# Side-chain swaps in a nanobody modeled against nucleoside 2-deoxyribosyltransferase

Target, nucleoside 2-deoxyribosyltransferase from the Parcubacteria group: MTYDYFVASRFRNKDFILPFVKQLREKGKTVYCFLETEPSQQYVGGLDADAEESMKQFEAITDYRNDPRVREIFETDMTALHASDTLVLLLPAGRSSHVEAGVAYGLDKKLVLVGEQKETESLYLIFNEVYNTADEFFNSI

Starting nanobody, numbered sequentially rather than by an antibody scheme: QVQLVESGGALVQPGGSLRLSCAASGFTSDILMMRWYRQAPGKEREWVAGMNLVLKRISYEDSVKGRFTISRDDARNTVYLQMNSLKPEDTAVYYCNVFSGREYWGQGTQVTVSS

In silico complex, binder last:
Amino acid sequence: MTYDYFVASRFRNKDFILPFVKQLREKGKTVYCFLETEPSQQYVGGLDADAEESMKQFEAITDYRNDPRVREIFETDMTALHASDTLVLLLPAGRSSHVEAGVAYGLDKKLVLVGEQKETESLYLIFNEVYNTADEFFNSI
Amino acid sequence: QVQLVESGGALVQPGGSLRLSCAASGFTSDILMMRWYRQAPGKEREWVAGMNLVLKRISYEDSVKGRFTISRDDARNTVYLQMNSLKPEDTAVYYCNVFSGREYWGQGTQVTVSS
């Protein structure tokens, strides 16, 4: 597989995601991170953009089914997911990352949840391993 | 070292044809996607065509469907863009893009469609 880990979360969580990805790479892991891709940087405003404003602008795209930039993000994310061993969902996470976790489950990938889920959600049984904090996860690997 | 070398750009008349090539070398990770983009003067770079080697899909931007064909020589890691029925609006610098762990870009090749 091209990637050891596929990191799934939401753009607004980037201040947690980026250190997490860095620490994985320091342990010698190959990591796909959606925040680092050309499509994400080009139209969601890059890593230094205001995350809330950038996501509002992205969410305001009409006719998303025919928008080539939306298709480009979708193709990049799905291709990387297929080429990954393990998906790690970093809470808090959004709709897109939960869909990616469902796809990973359907592909028989290993799934790891990092973060606290306060309310019961039956579909979270797709996760093979659950850690309340990043430190707990990193101690396990 | 990773290299992407485009070639085949030229001046052609409307209705003409061109074949662009992109020779890919030096990759240490699997190539996941091979794509063509173009950038016309004063415009943003736009996606034109893509070949997804993982999902086994070929796709095209709407304005080039039926006129452009992307293909690959597996033995040489070379991707092609056959461009038929060329129009003045196809005038642009065409860029090869490869996704392999991250994105890589070629230097571009100029296509000019003018009478």
């Amino acid at each position: 597989m091209t990637y050891d880990y596929f990191v799934a979360s939401r753009f607004r969580n980037k201040d947690f995601i980026l250190p997490f990805v860095k620490q994985l790479r320091e342990k010698g892991k190959t990591v796909y991170c959606f925040l680092e891709t050309e499509p994400s940087q080009q139209y969601v405003g890059g890593l230094d953009a205001d995350a809330e404003e950038s996501m509002k602008q992205f969410e305001a795209i009409t006719d998303y089914r025919n928008d080539p930039r939306v298709r480009e993000i979708f193709e990049t994310d799905m291709t990387a997911l297929h080429a990954s061993d393990t998906l790690v969902l970093l809470l808090p996470a959004g709709r897109s990352s939960h869909v990616e976790a469902g796809v990973a489950y359907g592909l028989d990938k290993k799934l790891v949840l990092v973060g606290e889920q306060k309310e019961t959600e039956s579909l979270y049984l797709i996760f093979n391993e659950v850690y309340n904090t990043a430190d707990e996860f990193f101690n396990s690997i | 070292q990773v290299q992407l070398v485009e070639s085949g750009g030229a001046l052609v008349q409307p209705g003409g044809s061109l074949r662009l090539s992109c020779a890919a070398s030096g990759f240490t990770s699997d190539i996941l996607m091979m794509r063509w983009y173009r950038q016309a003067p004063g415009k943003e770079r736009e996606w034109v065509a893509g070949m997804n080697l993982v999902l086994k899909r070929i796709s095209y931007e709407d304005s080039v469907k039926g006129r452009f064909t992307i293909s690959r020589d597996d033995a040489r890691n070379t991707v092609y863009l056959q461009m038929n029925s060329l129009k003045p609006e196809d005038t642009a610098v065409y860029y090869c893009n490869v996704f392999s762990g991250r994105e890589y870009w070629g230097q571009g090749t100029q296509v000019t469609v003018s009478s």

The structures here were computed rather than measured, so every effect on binding is a prediction.

## CDR1 and its partners in CDR2 and CDR3

The first candidate combined M33A in CDR1 with L55Q in CDR2 and was a poorer predicted binder than its parent, the starting nanobody. In the parent, M33 lay against target T76 and T79, and L55 against target H82. The candidate could not be placed reliably on the target, so its contacts were unknown. Alanine removes most of a side chain and glutamine makes a greasy one polar, so either swap could have weakened the packing on this helix.

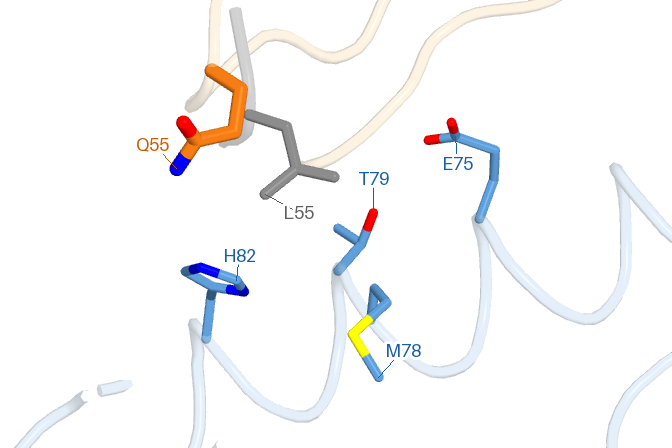
L55Q laid onto the parent's pose near target E75, M78, T79 and H82, with the old side chain gray, the new one orange and target residues blue. Only one of the repeated predictions is pictured each time, with dashes for its possible hydrogen bonds; the text goes by what most predictions agree on, which may be fewer bonds.

R35L, alone in CDR1, was predicted to be deleterious. R35 had only grazed target T76, yet with leucine there the model found no dependable binding position. That slight contact hardly explained the loss. One possibility was that arginine's positive charge suited the acidic surface nearby, which included target E72.

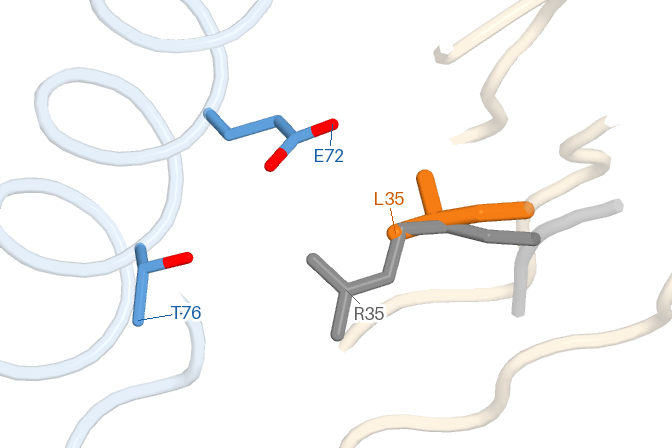
R35L with target E72 and T76.

Pairing V54I in CDR2 with F99D in CDR3 was disfavored by the calculation. V54 had rested on target T79 and H82, and F99 on target Y32 and T76. No trustworthy complex emerged. Isoleucine adds just one carbon, whereas aspartate puts a charge where a nonpolar ring had been. The second was the more drastic chemical change, but the pair could not show which was responsible.

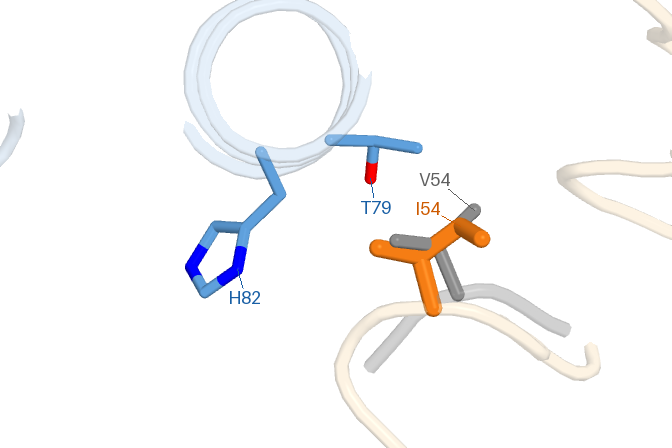
V54I with target T79 and H82.

M33I with G101P in CDR3 was predicted to be neutral, and the parent was retained. I33 kept the contact with target T79 and exchanged T76 for E75. P101 packed on target T2 and Y3, but the backbone hydrogen bond that G101 had made to Y3 was gone.

Elsewhere, binder D30 gained a hydrogen bond to target T2, and binder R35 a salt bridge to target E75. Against that, binder E103 came close to the like-charged target E72, and binder L32, Y37 and F99 lost packing on target A83, E72 and Y32, respectively. These changes may have roughly canceled.

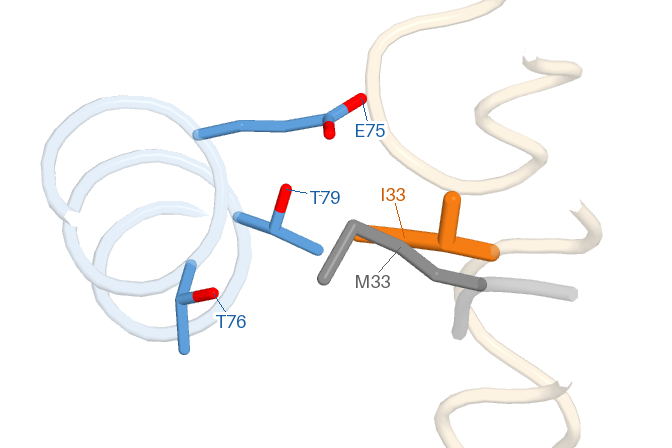
M33I with target E75, T76 and T79.

## The target's N-terminus and the neighboring helix

G101V on its own gave a predicted gain. V101 preserved glycine's backbone hydrogen bond to target Y3 and added packing on target T2. Valine supplies a small nonpolar side chain while retaining the backbone NH that proline lacks, and the extra contact without loss of the bond was the likely benefit. This candidate became the parent.

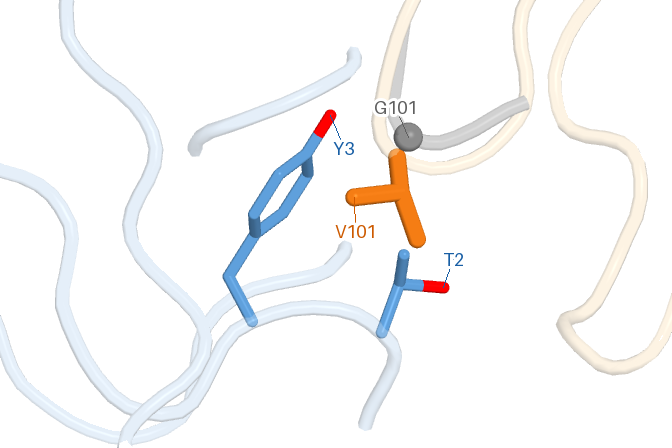
G101V with target T2 and Y3.

For N52Q in CDR2 with R102G in CDR3, the predicted effect was strongly negative. N52 had hydrogen-bonded to target E75 and T79, while R102 only brushed target Y3. The candidate had no reliable placement. Glutamine carries the same amide as asparagine one carbon farther out, which could have spoiled the hydrogen-bond geometry. Glycine could also have loosened CDR3, so the cause remained open.

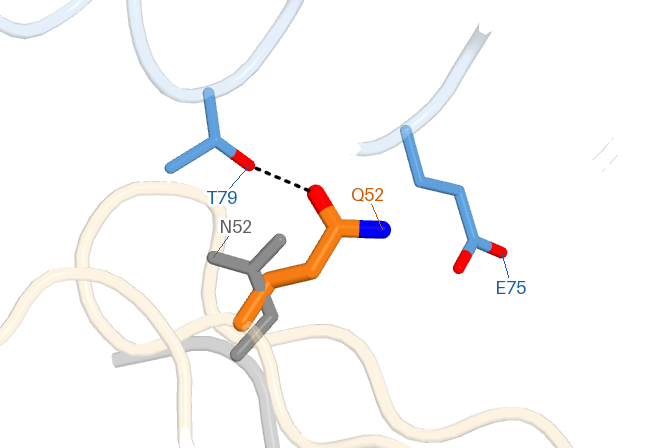
N52Q with target E75 and T79.

L55F together with V101E produced a predicted loss. The phenylalanine lay on target M78 and T79, where leucine had contacted H82. E101 merely skimmed target T2, Y3 and V31, without valine's packing or backbone hydrogen bond. Binder Y37 gained packing on target E38, and binder R57 gained packing and a salt bridge with target E75. The weakened hold on the N-terminus was a plausible cost, although neither swap was isolated.

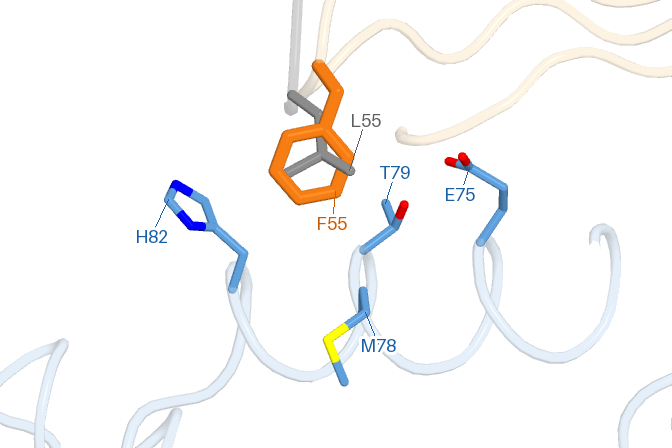
L55F with target E75, M78, T79 and H82.

Introducing M33Y alone was predicted to be strongly deleterious. In this parent, M33 packed on target E75 and T79, and with tyrosine the model settled on no convincing complex. A rigid ring cannot bend around its neighbors as methionine can, so it may have fitted poorly into the interface as this parent arranged it.

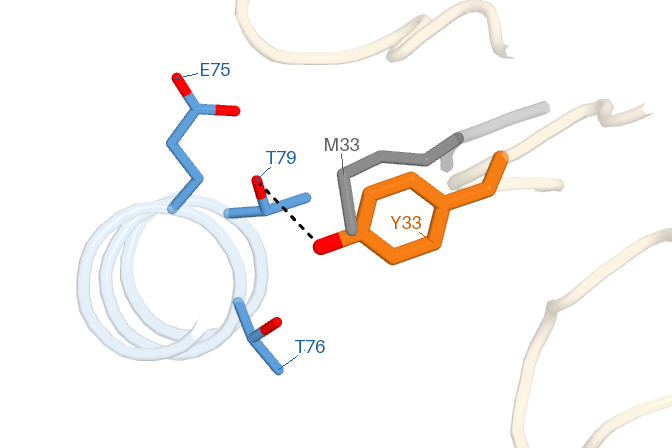
M33Y with target E75, T76 and T79.

The CDR1 charge reversal D30K made a much poorer predicted binder. Both aspartate and lysine made only glancing contact with target T2. The candidate even gained interactions: a salt bridge from binder R57 to target E75, a backbone hydrogen bond from binder S100 to target Y3, and a hydrogen bond from binder E103 to the backbone of target E38. The contacts did not explain this result.

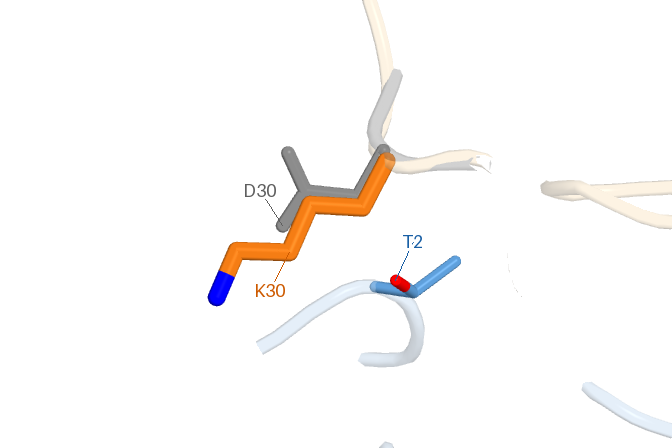
D30K with target T2.

## The helix face from E72 to H82

The calculation disfavored L55V. Valine still packed on target H82, as leucine had, and binder R57 gained a salt bridge to target E75, so no missing contact accounted for the loss. Being shorter and branched next to the backbone, valine may have covered this patch less fully.

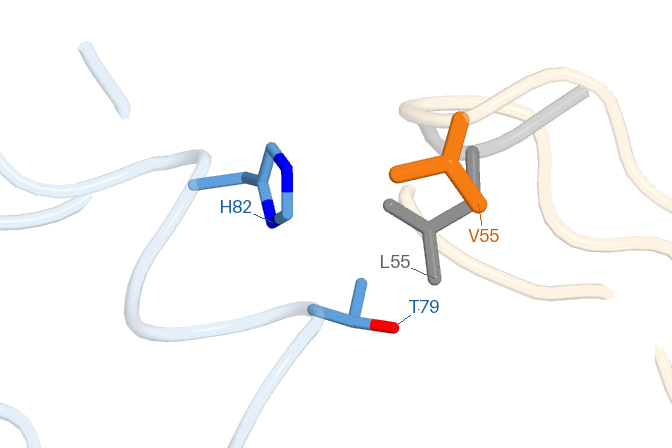
L55V with target T79 and H82.

One position earlier, V54K brought a large predicted loss. Lysine kept valine's contacts with target T79 and H82 and also reached A83. Touching more of the target did not help, perhaps because the charged side chain gave up water without finding an acidic partner.

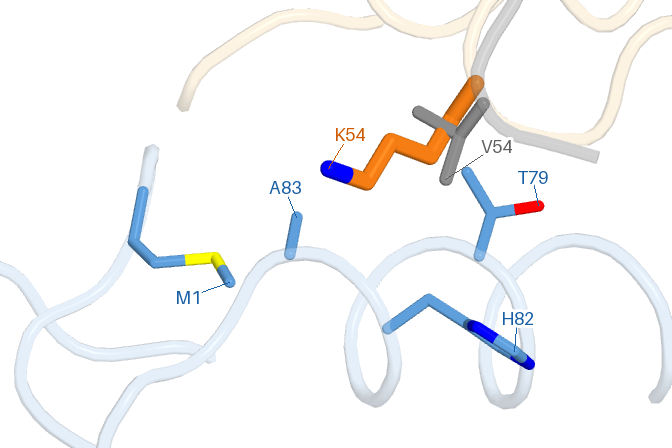
V54K with target M1, T79, H82 and A83.

L55F, this time with F99L, was predicted to be beneficial. F55 spread across target M78, T79 and H82, a broader footprint than leucine's on H82. L99 only lightly touched target Y3 and T76, giving up the phenylalanine's packing on Y32 and T76.

The surrounding interface shifted too. Binder R35 formed a salt bridge with target E72, and the framework residues Y37 and W47 gained packing on target E38 and P68, respectively. Binder E103 no longer had its like-charge encounter with target E38. The hydrogen bonds from binder Y37 to target E72 and from binder V101 to target Y3 were lost.

A smaller residue at 99 may have let the nanobody settle differently while the ring at 55 covered more of the helix. Since L55F had also appeared in a disfavored pair, the credit belonged to the combination. Both swaps were carried forward in the new parent.

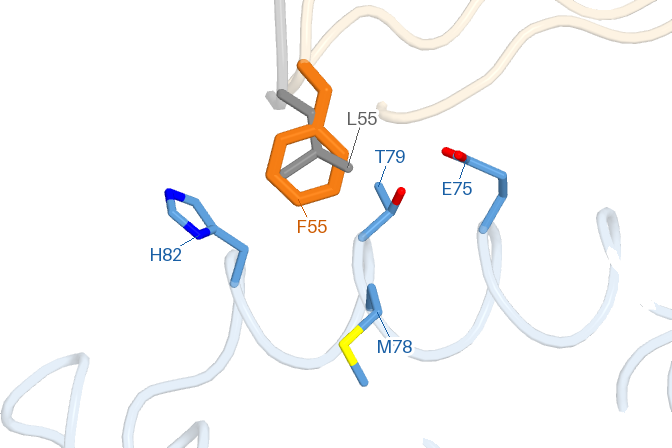
L55F with target E75, M78, T79 and H82.

M33Y was then tried on this parent, and the predicted effect was positive. Methionine had packed on target E75, T76 and T79. Tyrosine packed on E72 and E75 and hydrogen-bonded to E72, chemistry that suits a glutamate because the ring can lie along its carbon chain while the hydroxyl meets its carboxylate.

The same swap had been strongly disfavored earlier, and the two parents differed only by L55F and F99L. That pair had presumably created room or an orientation that tyrosine could use. A swap's value therefore depended on its background, and Y33 joined the parent.

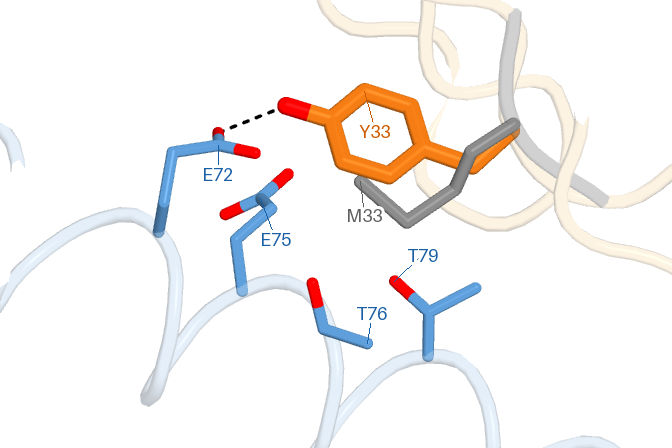
M33Y with target E72, E75, T76 and T79.

Combining Y33P with F55Y was heavily disfavored by the calculation, and no credible complex was obtained. Proline removed the ring and hydroxyl that had engaged target E72 and E75, and it could also have distorted CDR1. Tyrosine added a polar group to the ring that had covered target M78, T79 and H82. Their separate costs could not be distinguished.

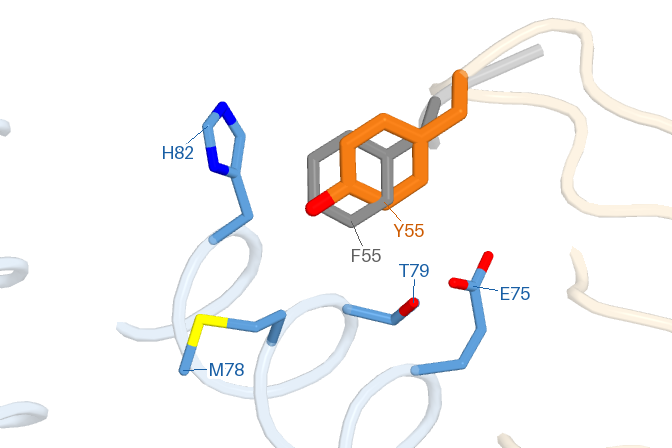
F55Y laid onto the parent's pose near target E75, M78, T79 and H82.

## CDR3 and the surface around R25 and E38

E103K was a poorer predicted binder than the parent, even though it put a positive charge near target E38. E103 had packed on target T37 and E38 and hydrogen-bonded to the backbone of E38, whereas K103 kept only the T37 contact. Binder L99 gained packing on target T79, but binder Y37 lost its contact with target E38, and binder R45 its backbone hydrogen bond to target Q42. Glutamate can accept a hydrogen bond from a backbone NH and lysine cannot, which may have mattered more than the neighboring charge.

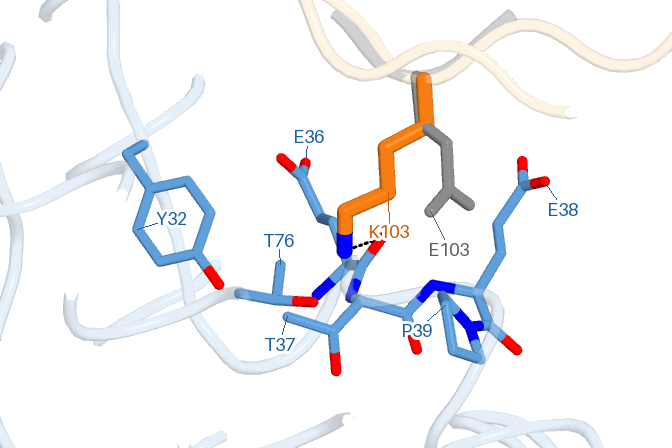
E103K with target Y32, E36, T37, E38, P39 and T76.

L99Y with R102S led to a large predicted loss and an uncertain placement. L99 had been in light contact with target Y3, T76 and T79, and R102 had packed on target R25 despite their like charges. Tyrosine may have crowded the space near binder Y33, or serine may have given up useful packing. The paired swaps left both explanations possible.

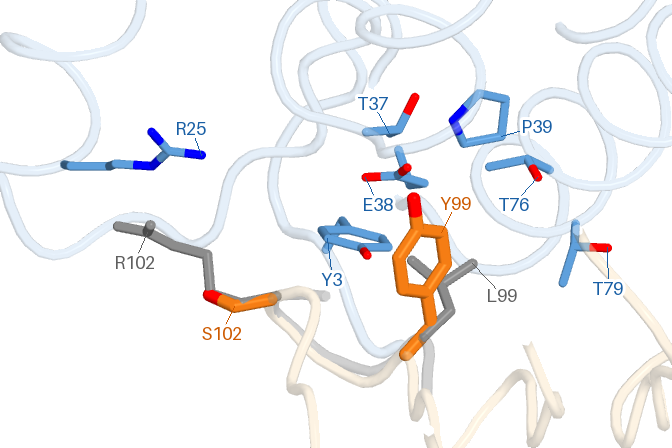
L99Y and R102S with target Y3, R25, T37, E38, P39, T76 and T79.

The best design overall carried G101V, L55F, F99L and M33Y. It was a far better predicted binder than the starting nanobody, and its interface was modeled with confidence.

Its sequence: QVQLVESGGALVQPGGSLRLSCAASGFTSDILYMRWYRQAPGKEREWVAGMNLVFKRISYEDSVKGRFTISRDDARNTVYLQMNSLKPEDTAVYYCNVLSVREYWGQGTQVTVSS

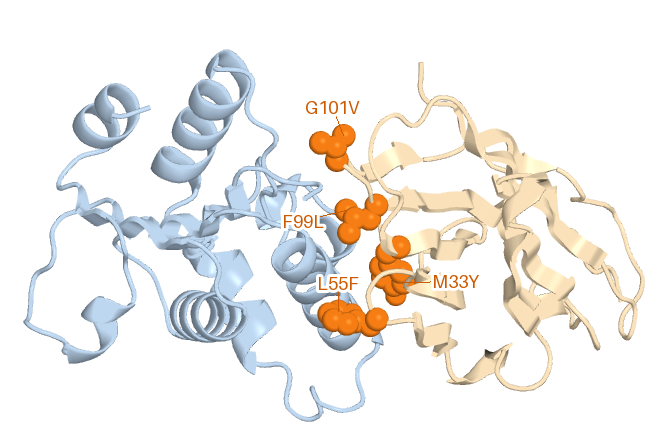
The whole final complex, with the target pale blue, the binder pale orange and side chains that differ from the start as orange spheres.

## What this target wanted from a binder

The predictions favored polar partners for the acidic end of the target helix. In the final model, binder Y33, R35 and W47 engaged target E72, with R35 also hydrogen-bonding to T76. Binder N52 hydrogen-bonded to target E75 and T79, and binder R57 formed a salt bridge with E75. Farther along, target M78, T79 and H82 suited nonpolar cover, supplied by a compact valine at binder position 54 and a phenylalanine at 55. That phenylalanine was favored together with leucine at 99, and tyrosine at 33 only once both were present.

At the edges, the calculation favored valine at binder position 101, which finally rested on target T30 while binder S100 made the backbone hydrogen bond to target Y3. It also preferred glutamate at 103, bonding to the backbone of target E38 while binder Y37 and W105 packed on that residue.

The clearest swaps to avoid were lysine at binder positions 30, 54 and 103, leucine at 35 and valine at 55. Aspartate or tyrosine at 99, glutamine at 52 and the replacements for R102 appeared only in disfavored pairs, so the predictions counted against them less directly.